# Fitting an antibody to a GCN5-related N-acetyltransferase

The target is a GCN5-related N-acetyltransferase from Bacillota, possibly one domain of a longer protein. The site is a stretch of β-strands and their adjoining loops.

Target sequence: MITRPVIRHDMTVVPPHKTRDDKYYIGFFDGDKLIAMLDLITKYPDEITAWVGLFMVDSQYQGKGIGTEIFSDIMSALKKSGFKQIELAYAKGNKQSEHFWEKNGFFKTGNEAEEPGYTAIVMGRLL

The binder is an antibody Fv, with a heavy chain (HC) and a light chain (LC).

Starting design: VH: QVQLQESGPGLVKPSETLSLTCTVSGGLFRYYQWSWVRQPPGKGLEWIGYIDGSGSTNYNPSLKSRLTISVDMSKSQFSLTLSSATAADTAVYYCARISIGDPKGYFAYWGQGTLVTVSS VL: DIVMTQSPLSLPVTPGEPASISCRSSQSLLYLLIYNLLAWYLQKPGQSPQLLIYLASNRLSGVPDRFSGSGSGTDFTLKISRVEAEDVGVYYCMQYLQYPDTFGQGTRLEIK

Predicted structure:
Amino acid sequence: MITRPVIRHDMTVVPPHKTRDDKYYIGFFDGDKLIAMLDLITKYPDEITAWVGLFMVDSQYQGKGIGTEIFSDIMSALKKSGFKQIELAYAKGNKQSEHFWEKNGFFKTGNEAEEPGYTAIVMGRLL
Amino acid sequence: QVQLQESGPGLVKPSETLSLTCTVSGGLFRYYQWSWVRQPPGKGLEWIGYIDGSGSTNYNPSLKSRLTISVDMSKSQFSLTLSSATAADTAVYYCARISIGDPKGYFAYWGQGTLVTVSS
Amino acid sequence: DIVMTQSPLSLPVTPGEPASISCRSSQSLLYLLIYNLLAWYLQKPGQSPQLLIYLASNRLSGVPDRFSGSGSGTDFTLKISRVEAEDVGVYYCMQYLQYPDTFGQGTRLEIK
């Protein structure tokens, strides 16, 4: 089991810890302040894929390119670990999420899934 | 619109293999994890294990030595076998879908359940 | 394994009165510093379990707002502000932080 902290010039990355065999979550700090969180699920839905369960950036830090920077580092680490693609789902109608993921090279796979109270749209990207 | 339906024999003899299939309709099969849960009559719920679309499994350690969960992607089905059945395996067996909502892991969709009795 | 302990195990309630069910976990269910990976289910007589609450406090779409979940870490509560006859059944909490997923023993809610 491999933990892959992301190190930034002016940020502290909390090492990921595992809640299940396949789940990791990573906190990103500026000093004492938590500024971003990532829920990452490896080998899901298959052995060559990583899944983003949740990625959120503190509202005071949004719009400054921090999310793109953090995610670029995560993608590089996943590629080095041998993963071939990364997937996620977002709530249909959430244009902010859609635009963010499109800017990071994601495209809609054409798959949609029923969840209680919303439709999940699946996006993917090659690494 | 997602529907799960359990099927299989309702009576199993002791020492024989308990075998059930869950048929899934109306949803994406590949992107979810699929779980079995059981409930002995008058008792609480016990998680059995799950399988995903790649065939990767996770089993309750209490059952692991006797348990196999398998998937047939072409039929949107996943199956349970539990070898060396005893009376303690008498239960209503449910299949359920593990949500992909954030954070995931809860069961919003369940089958109707099927009673399996282990008896001579 | 994370042990889930419910109390009370039996809960007779007069219709229209509030009800409260406690669930305690043997270790914290906190995930990503802000999410508690706890769900509440209701199993009505003769039916499959149905999800009421996820993430400790999020009510599933379609569940009446008289149901509410609260708590964090190791201590969680399901409240019903005014019990109705259709609420009869067994309530289970479930942790989904670590495998194996584990349920509480159940709380049987009955009309007295």

Every structure and binding outcome here comes from prediction, and none from measurement. Numbering runs sequentially along each chain. Binder residues carry HC or LC, and unprefixed residues belong to the target.

## The light-chain loops and the base of CDR-H3

Does LC L32P, in CDR-L1, undermine the starting design's predicted binding? No, it improves on it, and the swap is kept. The start has no reliable docked position, whereas the variant settles with LC P32 against Y25. Proline restricts the backbone, so it may steady the loop while offering a nonpolar surface to the aromatic ring.

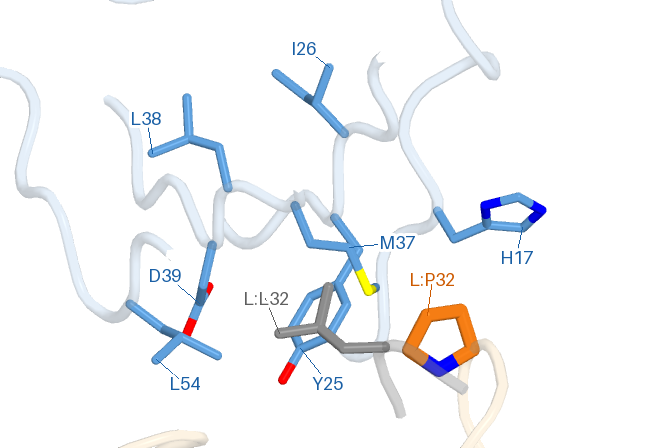
LC L32P near the target's H17, Y25 and M37, with the old side chain gray, the new one orange and target residues blue. Dashes in these pictures mark polar contacts in a single prediction; only those that persist from model to model count as bonds in the text.

In round two, is LC Y99E predicted to improve on the best design so far? No, it is a step backward. This CDR-L3 tyrosine only grazes D21, yet with glutamate the model cannot place the antibody confidently. An acid beside D21 may be repelled, even with R20 nearby.

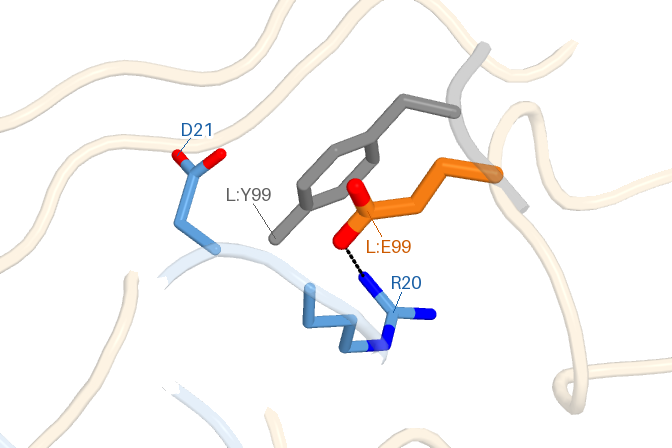
LC Y99E beside the target's R20 and D21.

Is HC Y109N, at the base of CDR-H3, likely to hurt the interaction? Yes, the prediction is much worse. The tyrosine rests on P116, and with asparagine no dependable pose remains. Aromatic rings pack well against proline, and a small polar amide is probably a poor substitute.

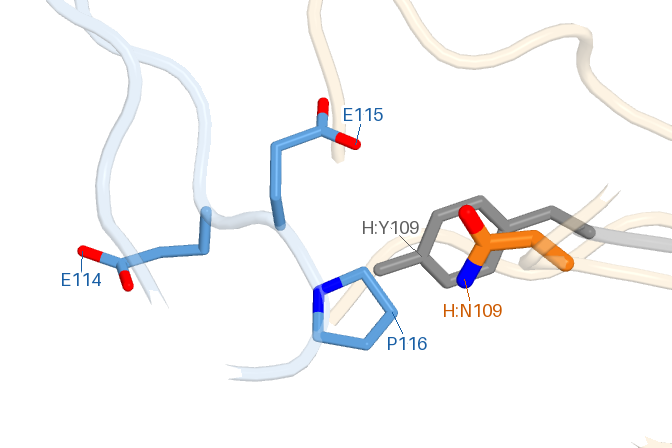
HC Y109N with the target's E114, E115 and P116.

Does LC D101W, in CDR-L3, hurt predicted binding? Yes, it does. The aspartate has only a glancing contact with R20, but the tryptophan variant docks uncertainly. The swap may give up a useful attraction to the arginine or crowd the loop.

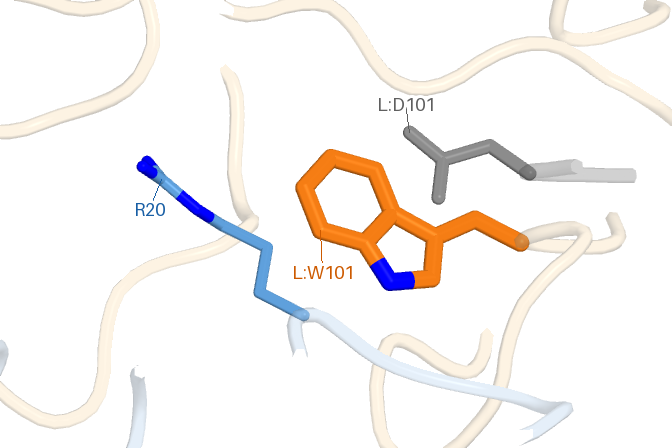
LC D101W next to the target's R20.

## CDR-H1 and CDR-L1

What would you expect HC L28F to do to binding strength? The model expects it to fall sharply. This CDR-H1 leucine lies along N111, E112 and A113, and phenylalanine leaves the complex without a convincing arrangement. Both are hydrophobic, so shape is the likelier problem.

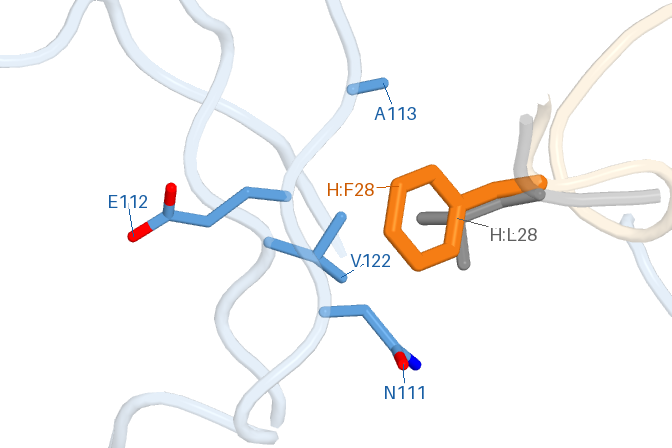
HC L28F alongside the target's N111, E112 and A113.

Does LC Y35W make the binder less effective? Yes, it is predicted to be less effective. The CDR-L1 tyrosine brushes L54 and M56, a greasy patch that might seem to invite a larger ring, but with tryptophan the pose becomes uncertain. The contacts do not reveal why.

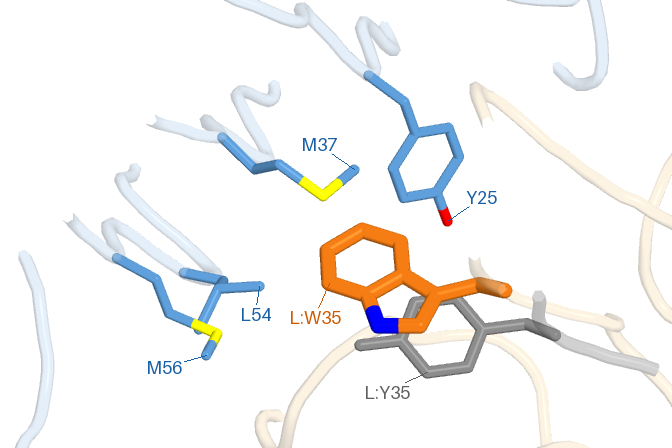
LC Y35W near the target's M37, L54 and M56.

Does LC Y31T undermine what the best design so far does well? No, it keeps pace in the prediction, though it is not adopted. The tyrosine packs against T19 and Y25, while threonine retains only Y25. The antibody shifts and LC L33 also reaches Y25, which may offset the loss. A ring seems dispensable here.

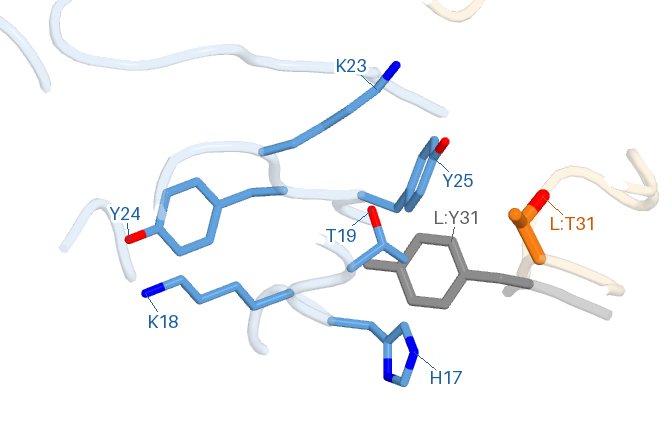
LC Y31T near the target's T19 and Y25.

Is HC Y32G/R97N/Y109L a predicted improvement? No, it is a setback. Before the swaps, HC Y32 packs on A113 and E115 and hydrogen-bonds to E115. HC R97 forms a salt bridge with E115 and bonds to the E114 backbone, while HC Y109 covers P116. Afterward there is no trustworthy pose. Losing partners for this acidic stretch is a plausible cause, but no single swap can be blamed.

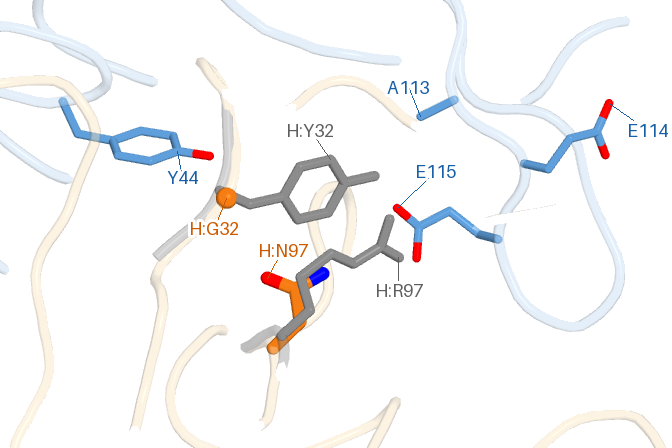
HC Y32G/R97N with the target's A113, E114 and E115.

Is HC Y31G likely to harm the interaction? Yes, the predicted harm is large. This tyrosine packs against P45, W51, N111 and V122, hydrogen-bonds to E87 and N111, and makes a backbone hydrogen bond with Y44. The glycine variant finds no secure position. Tyrosine appears well suited to this mixed surface, with a ring for nonpolar neighbors and a hydroxyl for polar ones.

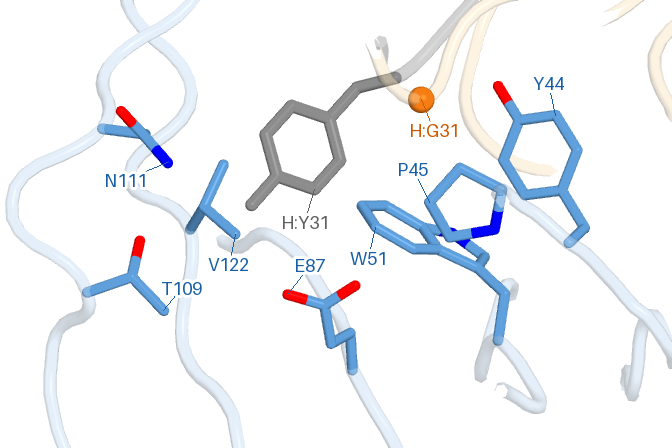
HC Y31G, laid onto the earlier design's pose, among the target's P45, W51, E87, N111 and V122.

Does LC L33F hurt modelled binding? No, it helps, and it joins LC L32P in the best design so far. Leucine only skims L34, whereas phenylalanine packs against I26, G27, L34 and M37. LC Y99 also gains contact with K18. The ring probably fills a hydrophobic patch where G27, having no side chain, leaves room.

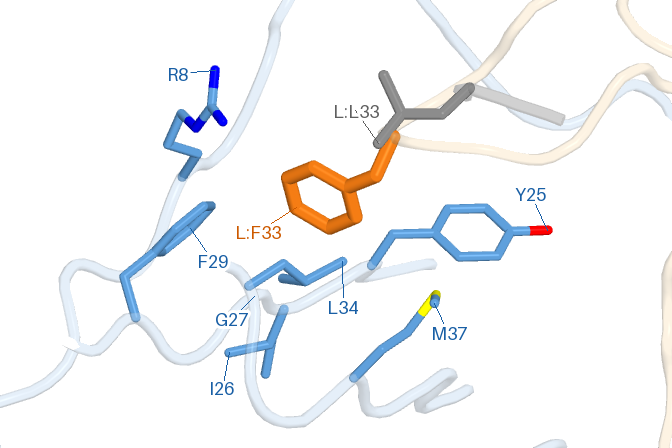
LC L33F with the target's I26, G27, L34 and M37.

What should HC R30Y do to the strength of binding? It is predicted to weaken it greatly. The CDR-H1 arginine packs on P45 and forms salt bridges with both D46 and E87. With tyrosine, the docking is no longer dependable, probably because a neutral ring cannot balance two acids.

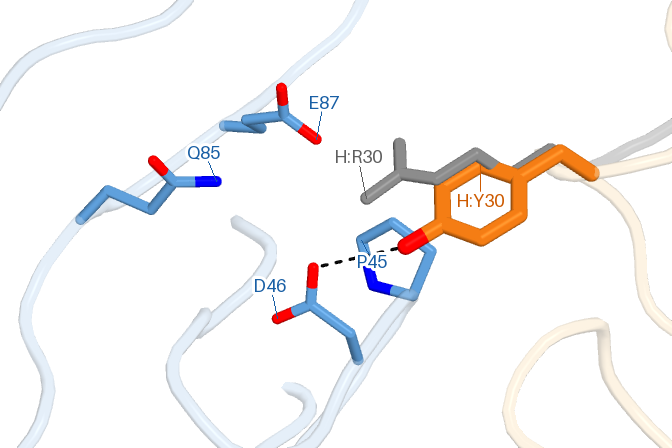
HC R30Y near the target's P45, D46 and E87.

## CDR-H3 and the surrounding loops

Does HC G101L make the antibody a less effective binder? No, it is predicted to be more effective, and it is carried forward. The CDR-H3 glycine scarcely reaches G53, while leucine packs on A89 and Y118, apparently filling unused nonpolar space.

The pose shifts too. HC D102 gains a salt bridge with K23, and HC P103 gains a backbone hydrogen bond to K23 and packing on Y44. Contacts lapse between HC Y32 and A113, LC Y31 and V13, and LC Y99 and K18. The benefit may therefore reflect the whole rearrangement.

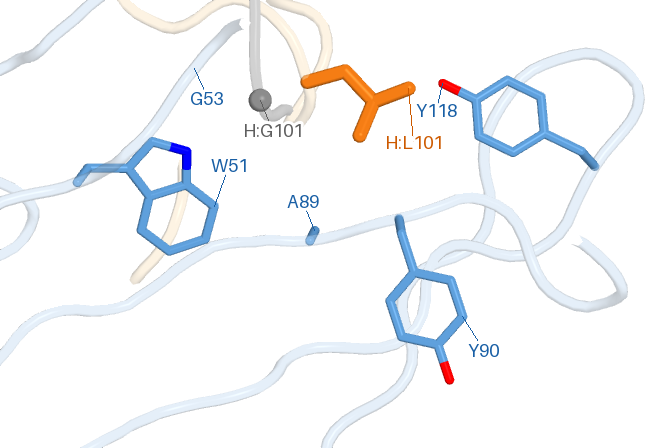
HC G101L near the target's G53, A89 and Y118.

On this updated background, does HC R30Y undermine the best design so far? Yes, predicted binding falls, though less steeply than before. This time a pose survives, with tyrosine packing on P45 and hydrogen-bonding to D46. Both salt bridges are gone, as is the backbone hydrogen bond between LC Q98 and R20. One neutral hydrogen bond seems a poor trade for two charge pairs.

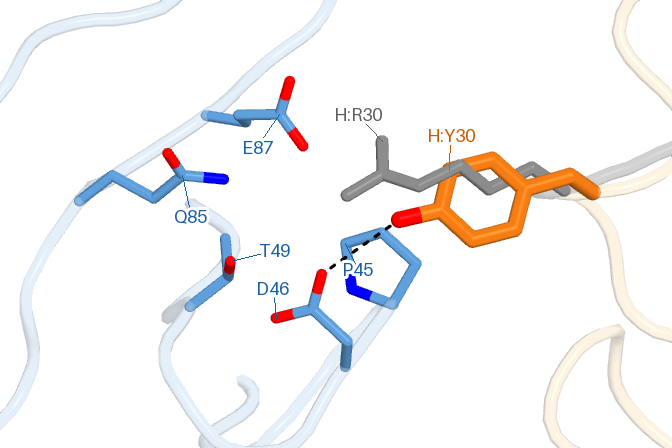
HC R30Y beside the target's P45, D46, Q85 and E87.

Is HC S54T/D102E with LC Y31N predicted to be an improvement? Yes, and all three swaps are kept. In CDR-H2, HC S54 just brushes P45, while threonine packs on D46. HC D102 pairs with K23 but sits close to the like-charged D39, and the longer glutamate lies against L54 instead.

LC Y31 gives up packing on H17, K18 and T19 and a hydrogen bond to the K18 backbone, with asparagine keeping only Y25. LC F33 trades H17 for Y25, which LC Y35 leaves. Relief of repulsion from D39 may contribute, but the credit belongs to the set.

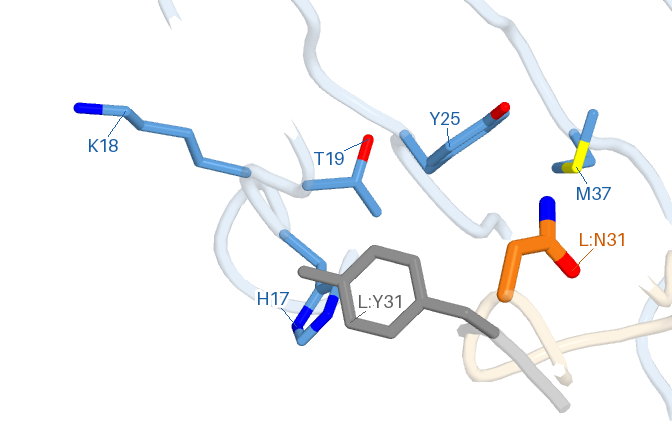
LC Y31N near the target's H17, K18, T19 and Y25.

Is HC R30Y/G105N with LC Q98E likely to hurt the interaction? Yes, the model shows a large decline. The tyrosine again keeps P45 and replaces two salt bridges with a hydrogen bond to D46. HC G105 hardly meets R20, and asparagine packs against it. LC Q98 has a backbone hydrogen bond to R20, but glutamate makes no lasting contact despite its complementary charge. HC R30Y is a suspect, given its losses alone, though the other swaps may add to the damage.

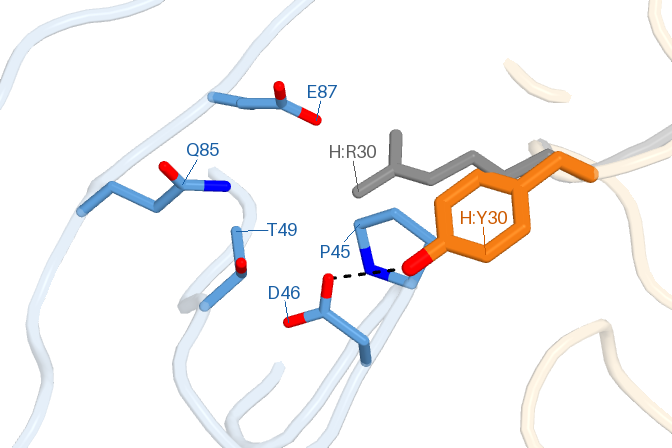
HC R30Y with the target's P45, D46, T49 and E87.

Does HC E102S with LC N31F/I34V hurt computed binding? Yes, severely. HC E102 packs on L54, whereas serine merely grazes D39 and G53. LC I34 reaches L34 and M56, but valine keeps only L34. LC F31 contacts Y25 just as asparagine does, while LC F33 loses that contact. Shorter side chains and a displaced ring may loosen the packing, though the swaps' effects cannot be separated.

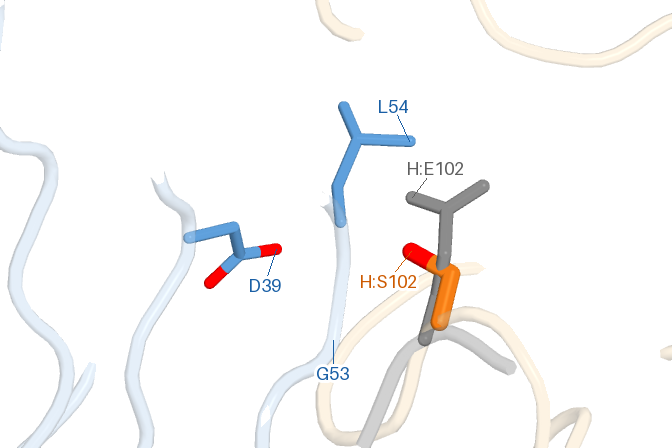
HC E102S near the target's D39, G53 and L54.

What would you expect from HC R97F/L101F with LC L60M? The prediction is much weaker binding. HC R97 holds E115 and the E114 backbone, HC L101 packs on A89, Y90 and Y118, and LC L60, in CDR-L2, touches P116. The variant has no credible pose. A lost salt bridge or crowding by the new rings could explain this, but neither is tested alone.

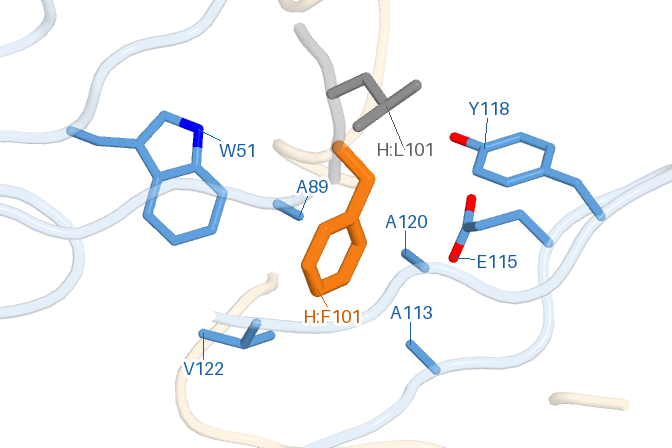
HC L101F among the target's W51, A89, Y118 and V122.

## What this target wants from a binder

The best design overall combines LC Y31N/L32P/L33F with HC S54T/G101L/D102E. It is predicted to bind far better than the start, with moderate confidence in its interface.

Final design: VH: QVQLQESGPGLVKPSETLSLTCTVSGGLFRYYQWSWVRQPPGKGLEWIGYIDGTGSTNYNPSLKSRLTISVDMSKSQFSLTLSSATAADTAVYYCARISILEPKGYFAYWGQGTLVTVSS VL: DIVMTQSPLSLPVTPGEPASISCRSSQSLLNPFIYNLLAWYLQKPGQSPQLLIYLASNRLSGVPDRFSGSGSGTDFTLKISRVEAEDVGVYYCMQYLQYPDTFGQGTRLEIK

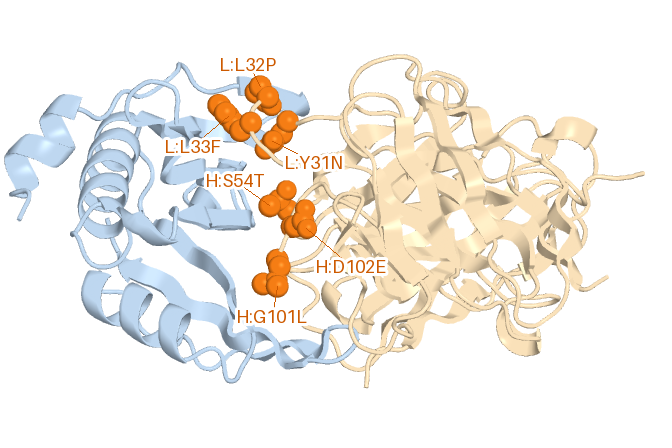
The whole final complex, with the target pale blue, the binder pale orange and side chains that differ from the start as orange spheres.

The predictions favor hydrophobic side chains at two lightly contacted spots: phenylalanine at LC 33, over I26, G27, L34 and M37, and leucine at HC 101, against A89, Y90 and Y118. They also favor proline at LC 32, while LC 31 tolerates a small polar residue.

On the heavy chain, they favor arginine at HC 30 for D46 and E87, tyrosine at HC 31 for the mixed surface around W51, leucine at HC 28 along N111 to A113, and tyrosine at HC 109 over P116. Keeping HC R97 and HC Y32 facing E115 also looks prudent, as does keeping HC T54, HC E102 and LC I34, although that evidence comes from combined swaps. In CDR-L3, LC Y99 and LC D101 are worth preserving, since they end up holding R20 by a hydrogen bond and a salt bridge.

The predictions argue against removing positive charges that face the target's acids, placing an acid at LC 99, or shrinking the tyrosines at HC 31 and HC 109. They also discourage adding bulk indiscriminately: larger rings fare worse at HC 28, LC 35 and LC 101, so extra size seems to pay only where the target has a matching nonpolar space.